# Reworking a minibinder against a Granulosicoccus thioredoxin-like protein

The surface this binder covered had two parts: a helical stretch mixing acidic side chains with leucines, and a neighbouring loop carrying a histidine and a phenylalanine. It belonged to a thioredoxin-like fold domain-containing protein from Granulosicoccus. All structures and binding effects below came from computational prediction, not from experiments.

Target sequence: MLPELILYFREGCHLCEDMEQLLGELLEPDTFHLTRVDIDEDPVLRERYNVRVPVLSLVRLSQNRGSETGAHLEPIAVRSIADLPSDDEQIVLSEHFLDLEAVREALASYNRKLLAACTSPAE

Starting minibinder, 93 residues: SRLVERMLRLAFYRVVLAQKRKPGGGLSKETLIRLARARDRLLQVARERGGDLSPEELLEIFRRAAREESDDPEEVERMVAAMEEVVELALAQ

Folding the sequences together gives this model.
């Protein structure tokens, strides 16, 4: 299951266009899913991200409050604004200007955690 | 013109990355944002004119836009110097 990146953007934002283009050109294809979120479609998103766009985040593997083991880690699919992760369910990787090294490191860490969960060291 | 915009975007990214890597000597985040806004003005003008601007014309348009973004003449000159690097890098591709 591929990691999910979220690009919070606004129409007419050239930095947002830059970040999206660079992601497609500089990262290996088929190593991530990208979800684009227009912050102007929700007043809460607009207030939160207004002067911050573009914001690129990584959706954390599902964990926490009901699971004590990595065996319950799983990707979260984002299908609508109602399904967007809360602050503790995502990690901000870049704001305004792409930080490619930070993104590559975050994706590698995500994949290591996912692999470890699949090979759980059981008892 | 789409190709030119793409080349400027990639060159701009490389210059911004170089600025962020300079110990103690790079442009501040605030200056980089102003630089990007002035670059956006340049791209808008290029689209409107159909795209046959000389490097000198590009830099003159950029300088005017940079003065709209900053009242600090030293910051404007640093922004222009960075944009000169962007244009040079884009032309070398």
């Amino acid at each position: 299951m591929l990691p999910e990146l979220i690009l919070y953007f606004r129409e007419g934002c050239h930095l947002c266009e830059d970040m999206e283009q660079l992601l497609g050109e500089l990262l290996e294809p088929d190593t991530f899913h990208l979800t684009r979120v227009d912050i102007d479609e929700d007043p809460v998103l607009r207030e939160r991200y207004n002067v911050r766009v573009p914001v690129l985040s990584l959706v954390r593997l599902s964990q926490n409050r009901g699971s004590e083991t990595g065996a319950h880690l799983e990707p979260i699919a984002v299908r609508s604004i109602a399904d967007l992760p809360s602050d503790d369910e995502q990690i901000v990787l870049s704001e305004h200007f792409l930080d490619l090294e930070a993104v590559r490191e975050a994706l590698a860490s995500y994949n290591r955690k996912l692999l470890a969960a699949c090979t759980s060291p059981a008892e | 013109s789409r190709l030119v915009e793409r080349m400027l975007r990639l060159a701009f990214y490389r210059v911004v990355l170089a600025q962020k890597r300079k110990p103690g000597g790079g442009l501040s985040k605030e200056t980089l944002i102003r630089l990007a806004r002035a670059r956006d003005r340049l791209l808008q003008v290029a689209r409107e004119r159909g795209g046959d601007l000389s490097p000198e014309e590009l830099l003159e348009i950029f300088r005017r836009a940079a003065r709209e973004e900053s009242d600090d003449p030293e910051e404007v000159e640093r922004m222009v110097a960075a944009m000169e690097e962007v244009v040079e890098l884009a032309l070398a591709q």

The binder met the target through its helices 1 and 2. A script chose the replacements, and each candidate was built on the best design so far, called the current lead. Target residues are labelled as such throughout; all others are the binder's.

## Candidate 1: R39F and D40Q

On helix 2, R39 formed a salt bridge with target D18, and D40 hydrogen-bonded to target H14. With R39F and D40Q engineered in, the binder was predicted to be about as tight a partner as before, so the starting design stayed.

F39 found no steady partner, while Q40 lay against target E101. The binder had docked differently, so the tie did not show that the old contacts were dispensable in the original arrangement.

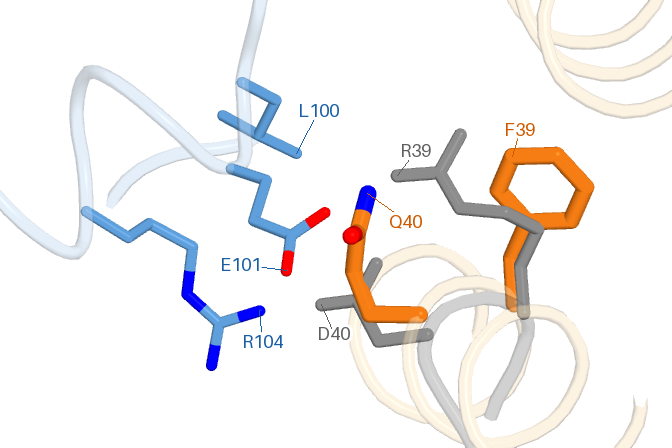
D40Q and R39F near target L100, E101 and R104, with the old binder laid onto the new pose, old side chains in gray, new ones in orange and target residues in blue. These views use one predicted model apiece and draw its polar contacts as dashes; the description keeps to bonds found in a majority of the models.

## Candidate 2: R39K and M83Q

R39K altered the side chain bridging to target D18, and M83Q changed a helix 4 residue with no steady target contact. This mutant was expected to bind less avidly than the current lead.

No reliable pose emerged. Lysine keeps the charge but lacks arginine's two-pronged grip on a carboxylate, which may have mattered, although the replacements were not separated.

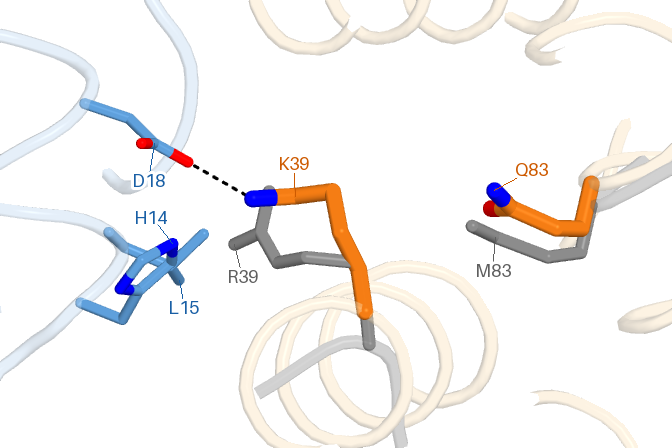
R39K and M83Q, shown with target H14, L15 and D18.

## Candidate 3: L10I and K29Q

L10 on helix 1 only grazed target L22 and E25, while K29 on helix 2 rested on target H96. Judged against the current lead, the L10I/K29Q variant's modelled hold was neither firmer nor looser, and it was not kept.

I10 grazed the same pair, and Q29 hydrogen-bonded to target H96. One modest contact had apparently been traded for another.

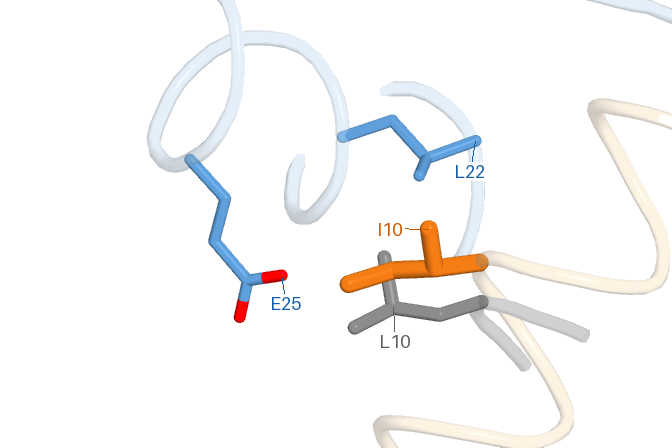
L10I beside target L22 and E25.

## Candidate 4: Y13V, V16F and I33W

On helix 1, Y13 covered target L22 and L26, and V16 met target F97. From helix 2, I33 touched target H96 and F97. In the prediction, the binder bearing Y13V, V16F and I33W badly underperformed the current lead.

Its placement was uncertain. Valine may have left the leucines uncovered, or the two new aromatic groups may have crowded the loop.

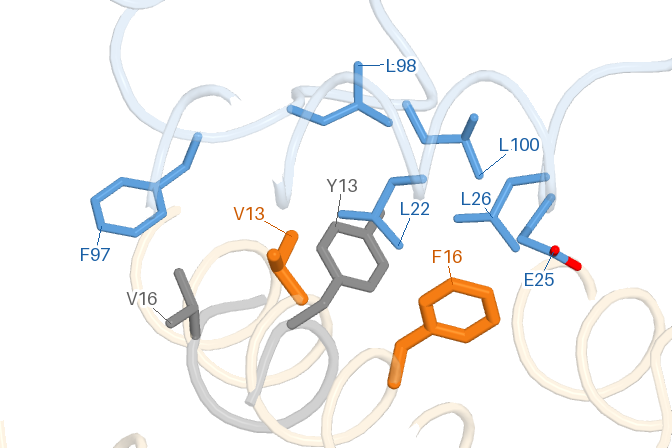
Y13V and V16F among target L22, L26, F97, L98 and L100.

## Candidate 5: R39F and D40Y

Here aromatics replaced R39 and D40, the respective partners of target D18 and H14. Engineering in R39F and D40Y made the binder a far looser predicted partner.

The complex had no dependable geometry. This sequence differed from candidate 1 only at position 40, suggesting that, next to F39, bulky tyrosine was harder to accommodate than glutamine.

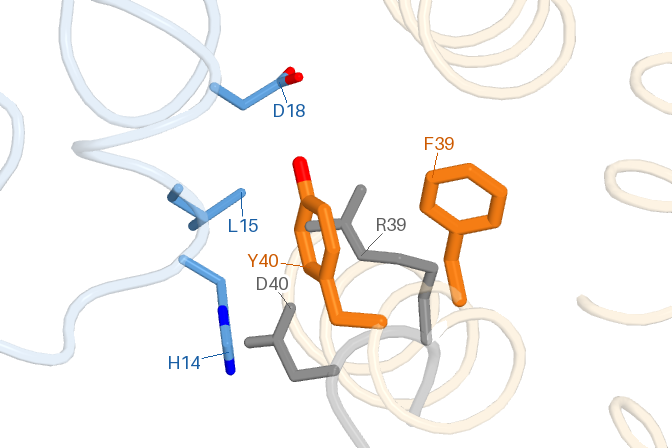
D40Y and R39F with target H14, L15 and D18.

## Candidate 6: R6Y and L32F

R6 on helix 1 paired with target E25, and L32 on helix 2 leaned on target F97. The R6Y/L32F mutant was expected to bind far less avidly than the current lead.

It could not be placed with confidence. Losing a charge pair and forcing a rigid ring against the loop were both plausible causes.

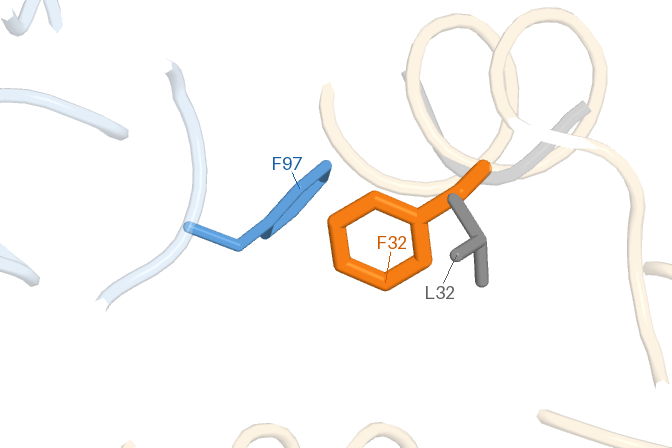
L32F near target F97, with the variant laid onto the earlier design's pose.

## Candidate 7: R6E, R9F and R47M

On helix 1, R6 bridged to target E25, while R9 bridged to target D18 and hydrogen-bonded to target Q21. R47 on helix 2 just reached target H14. Against the current lead, the computed hold with all three replaced was much looser.

No trustworthy contacts were available. Removing three positive charges and adding a negative one probably suited the acidic target helix poorly.

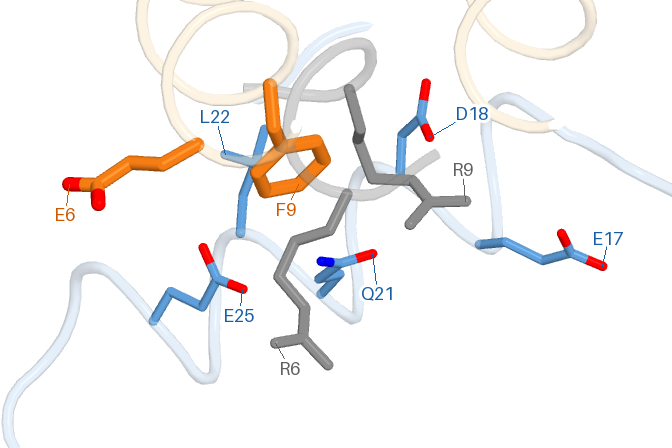
R9F and R6E opposite target E17, D18, Q21, L22 and E25.

## Candidate 8: V16S, I33V and R47D

V16 and I33 both touched target F97, I33 also met target H96, and R47 brushed target H14. The binder bearing V16S, I33V and R47D was predicted to underperform the current lead.

Its docking was unresolved. Serine and valine offered the loop less hydrophobic surface, and aspartate added negative charge near an acidic patch; either could have hurt.

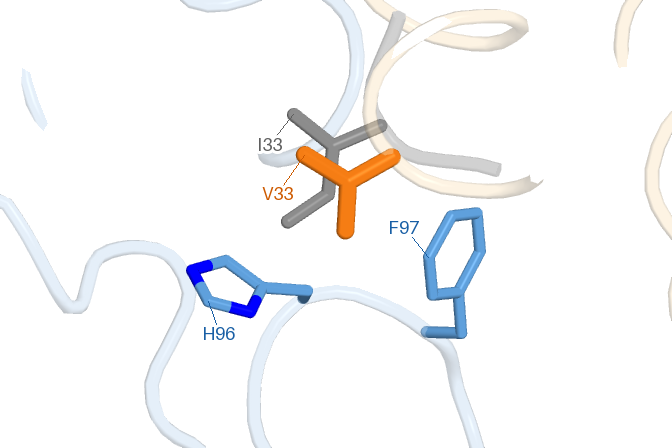
I33V next to target H96 and F97.

## Candidate 9: Y13F and L17Q

Y13 sat on target L22 and L26, whereas L17, a turn further along helix 1, had no steady contact. With Y13F and L17Q, the binder was predicted to be a tighter partner, and it became the current lead.

F13 kept both leucines and also reached target L98 and L100. Q17 skimmed target L98, D99 and L100, and the unchanged F12 now met target F97. Dropping the hydroxyl may have let the ring settle among the leucines, though Q17 could have contributed too.

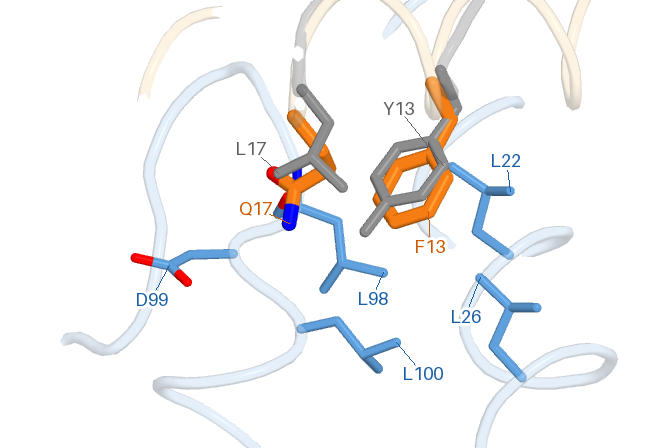
Y13F and L17Q with target L22, L26, L98, D99 and L100.

## Candidate 10: R6N, L10K and L32W

R6 paired with target E25, L10 lightly touched target L22 and E25, and L32 contacted target F97. The R6N/L10K/L32W mutant was expected to bind much less avidly than the current lead.

There was no convincing pose. Like candidate 6, it removed the arginine and enlarged position 32 together, so the same two explanations remained entangled, now with an added lysine.

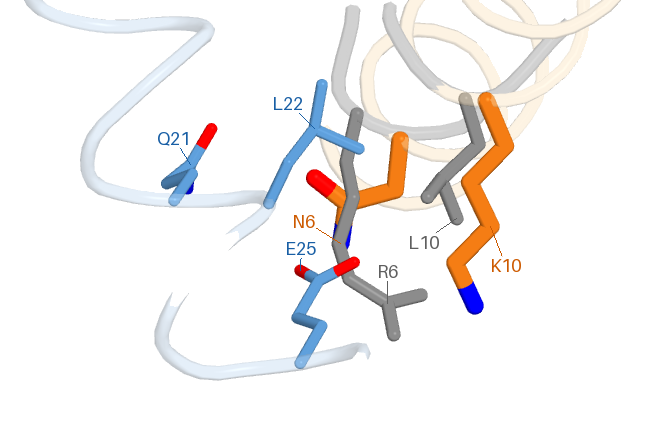
L10K and R6N near target Q21, L22 and E25.

## Candidate 11: L10G, V16I and K20Y

Along helix 1, L10 grazed target L22 and E25, V16 touched target F97, and K20 formed a salt bridge with target D99. Judged against the current lead, this variant's modelled hold was looser.

G10 made no steady contact, and I16 still met target F97. Y20 lay against target D99 and hydrogen-bonded to the backbone of target F97. Those contacts may not have repaid the lost charge pair, and glycine may have softened the helix.

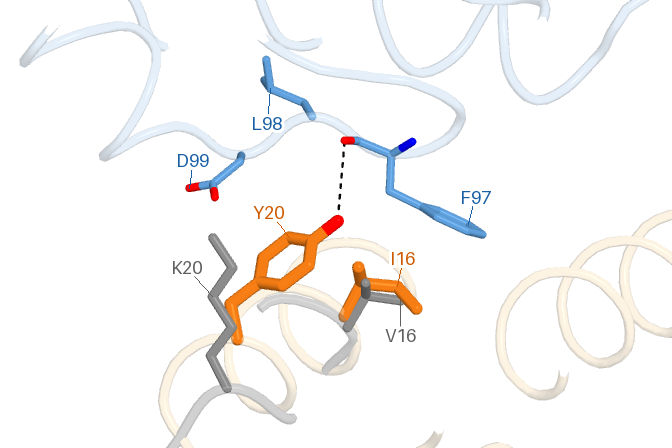
K20Y and V16I beside target F97, L98 and D99.

## Candidate 12: I33A and L43W

I33 pressed against target H96 and F97, while L43, further along helix 2, had no steady partner. The binder bearing I33A and L43W fell far short of the current lead in the prediction.

A33 lost the loop contacts, and W43 only brushed target H14. Alanine was probably too short to support the loop, though a cost from tryptophan could not be excluded.

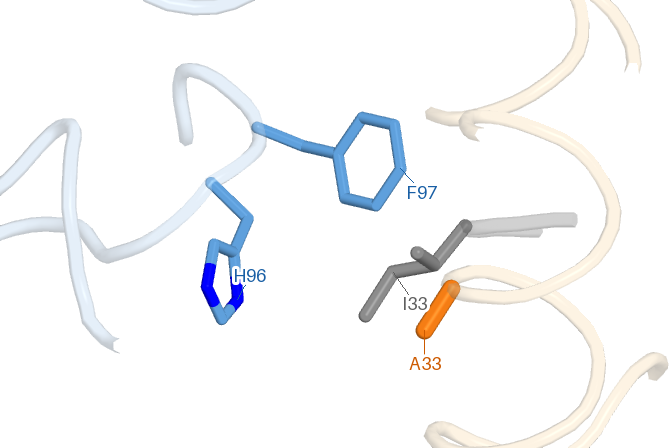
I33A facing target H96 and F97.

## Candidate 13: R9G, F13W and K20R

R9 and K20 bridged to target D18 and D99 respectively, and F13 lay among target L22, L26, L98 and L100. Building in R9G, F13W and K20R gave a tighter predicted partner, which became the current lead.

W13 kept those leucines and added a hydrogen bond to the backbone of target L98. R20 preserved the salt bridge, and the G9 backbone hydrogen-bonded to target D18. L10 settled onto target L22, while R6 lost its bridge to target E25. Tryptophan's combination of a broad ring and an NH donor was a plausible source of the gain, but this candidate did not isolate it.

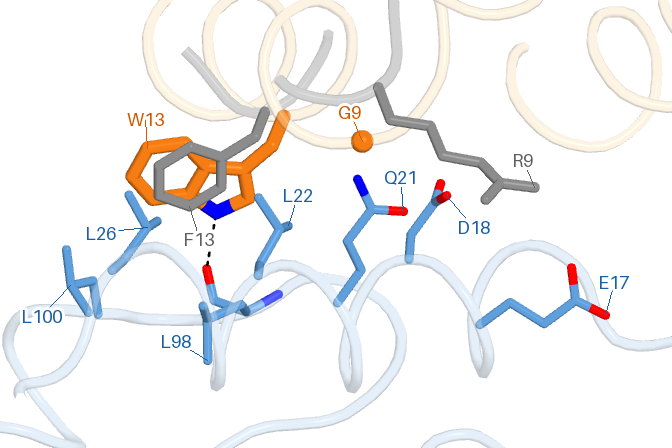
F13W and R9G with target D18, Q21, L22, L26, L98 and L100.

## Candidate 14: L32M, I33L and D40K

In the current lead, L32 touched target F97, I33 target H96, and D40 target H14. The L32M/I33L/D40K mutant was expected to bind less avidly.

Each new residue kept its predecessor's partner, and L33 also reached target F97, so local contacts did not explain the drop. G9 lost its bond to target D18 and L10 left target L22 and L26, perhaps reflecting a shift of helix 1.

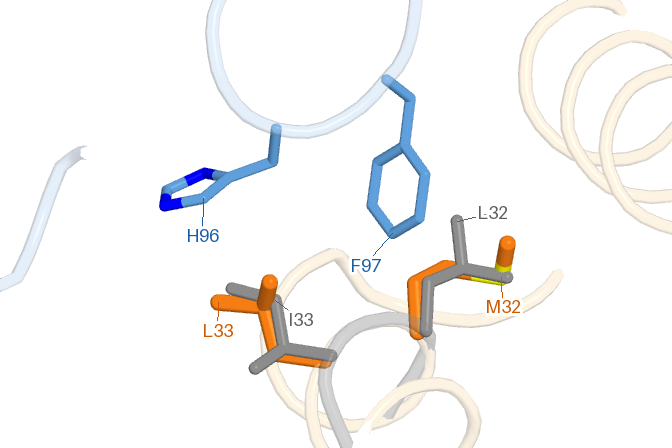
I33L and L32M against target H96 and F97.

## Candidate 15: W13F and L43W

W13 occupied the target's leucine cluster and bonded to the backbone of target L98, while L43 by now rested on target H14. Compared with the current lead, the W13F/L43W variant's computed hold was looser.

F13 kept the leucines but could not donate the hydrogen bond, and W43 had no steady contact. R20, K29 and D40 gained hydrogen bonds, while G9 and L10 lost contacts with target D18 and L22 respectively. Either replacement could have been responsible.

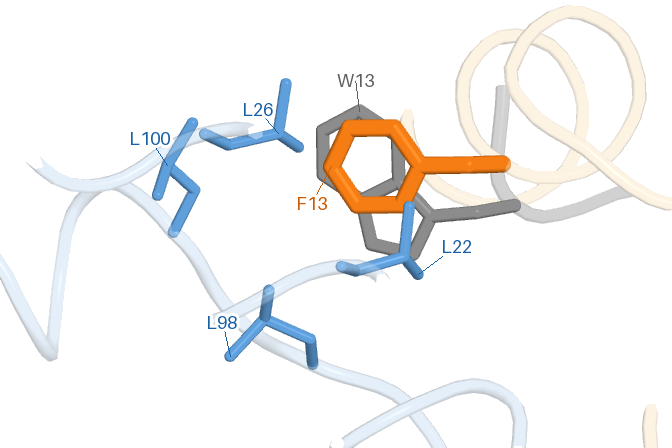
W13F amid target L22, L26, L98 and L100.

## Candidate 16: I33A and L43W

This pair returned on a newer background, where I33 touched target H96 and L43 touched target H14. The binder bearing both replacements was predicted to underperform the current lead by a wide margin.

No credible pose resulted. Candidate 15 also carried L43W and lost less, hinting that truncating I33 was costly, although that candidate differed at position 13 too.

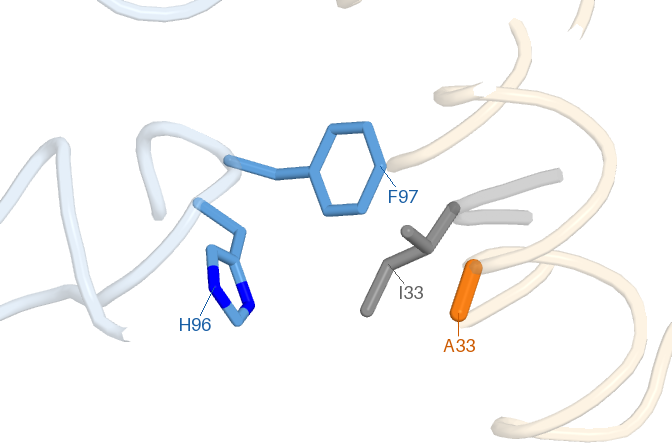
I33A alongside target H96 and F97.

## Candidate 17: Q17R and R39K

Q17 made glancing contact with target L98, and R39 bridged to target D18. With Q17R and R39K installed, the binder was predicted to be a much looser partner.

Its position was poorly defined. Both candidates containing R39K had now lost ground, suggesting that lysine was a poor stand-in, but neither tested it alone.

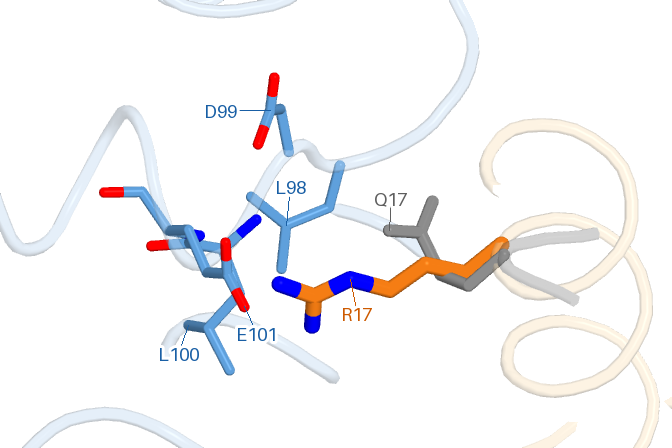
Q17R near target L98, D99, L100 and E101, with the variant laid onto the earlier design's pose.

## Candidate 18: G9R and M83Q

G9 reached target D18 through its backbone, and M83 had no steady contact. The G9R/M83Q mutant was expected to bind more avidly than the current lead, and took its place.

R9 formed salt bridges with target E17 and D18, hydrogen-bonded to target H14 and lay against target Q21. R6 regained target E25 and engaged target Q21, while L10 withdrew from target L22 and L26. Since Q83 stayed off the interface, the restored arginine was the likelier cause, and candidate 13 may have improved despite its glycine.

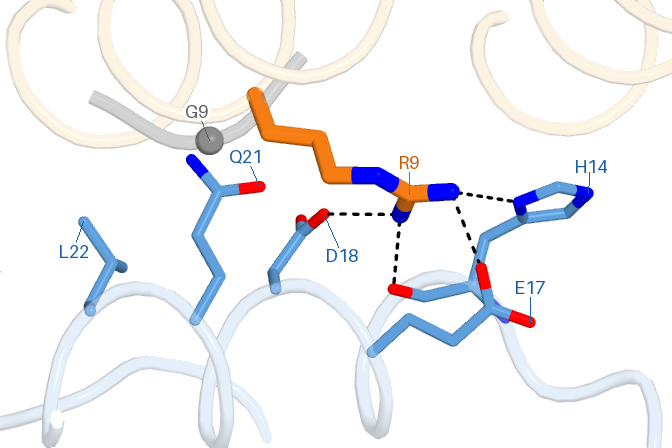
G9R with target H14, E17, D18, Q21 and L22.

## Candidate 19: W13L and I33H

W13 contacted target L22, L26 and L100 and bonded to the backbone of target L98, while I33 supported target H96 and F97. Judged against the current lead, the W13L/I33H variant's predicted hold was far looser.

The binder found no reliable placement. Leucine lacks tryptophan's reach and donor, and histidine is more polar than isoleucine, so both hydrophobic patches may have suffered.

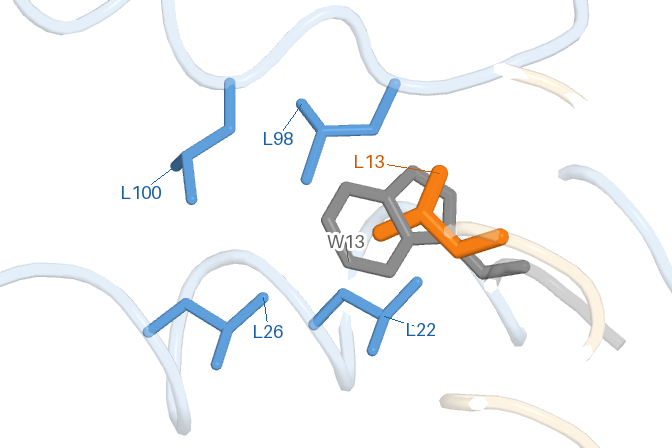
W13L among target L22, L26, L98 and L100.

## What this target wants from a binder

Candidate 18 was the best design overall. Carrying Y13W, L17Q, K20R and M83Q relative to the start, it fared far better in the predictions and had a confidently modelled interface.

Final sequence: SRLVERMLRLAFWRVVQAQRRKPGGGLSKETLIRLARARDRLLQVARERGGDLSPEELLEIFRRAAREESDDPEEVERMVAAQEEVVELALAQ

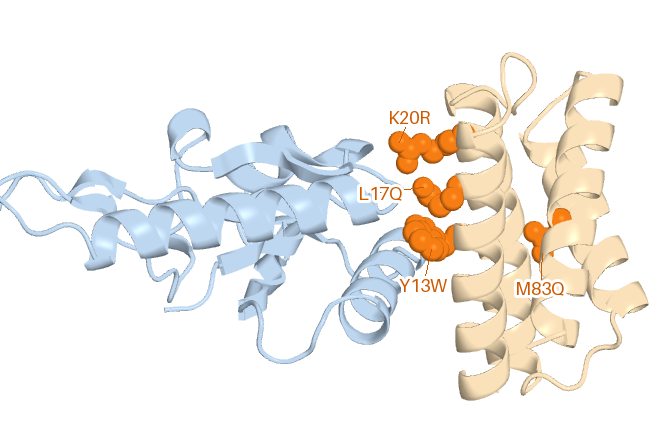
The whole final complex, with the target in pale blue, the binder in pale orange and side chains that differ from the start as orange spheres.

The predictions favored a large aromatic at binder position 13 to cover the target's leucines, ideally tryptophan, which could also bond to the backbone of target L98, as Q17 finally did. Around target F97 they favored the hydrophobic cradle of F12, V16, L32, I33 and A36, with medium-sized aliphatic side chains at 16, 32 and 33.

Around those patches, the preferred design matched target acids with arginines: R6 with target E25, R9 with target E17 and D18, R20 with target D99, R39 with target D18, and R47 with target E17. D40 and L43 rested on target H14.

Because replacements came in groups, the warnings are inferences. The predictions argued against small or aliphatic residues at 13, aromatics at 32, shrinking I33 or giving it a ring, lysine at 39, tyrosine at 40, tryptophan at 43, and stripping several positive charges from the face opposite the target's acidic helix.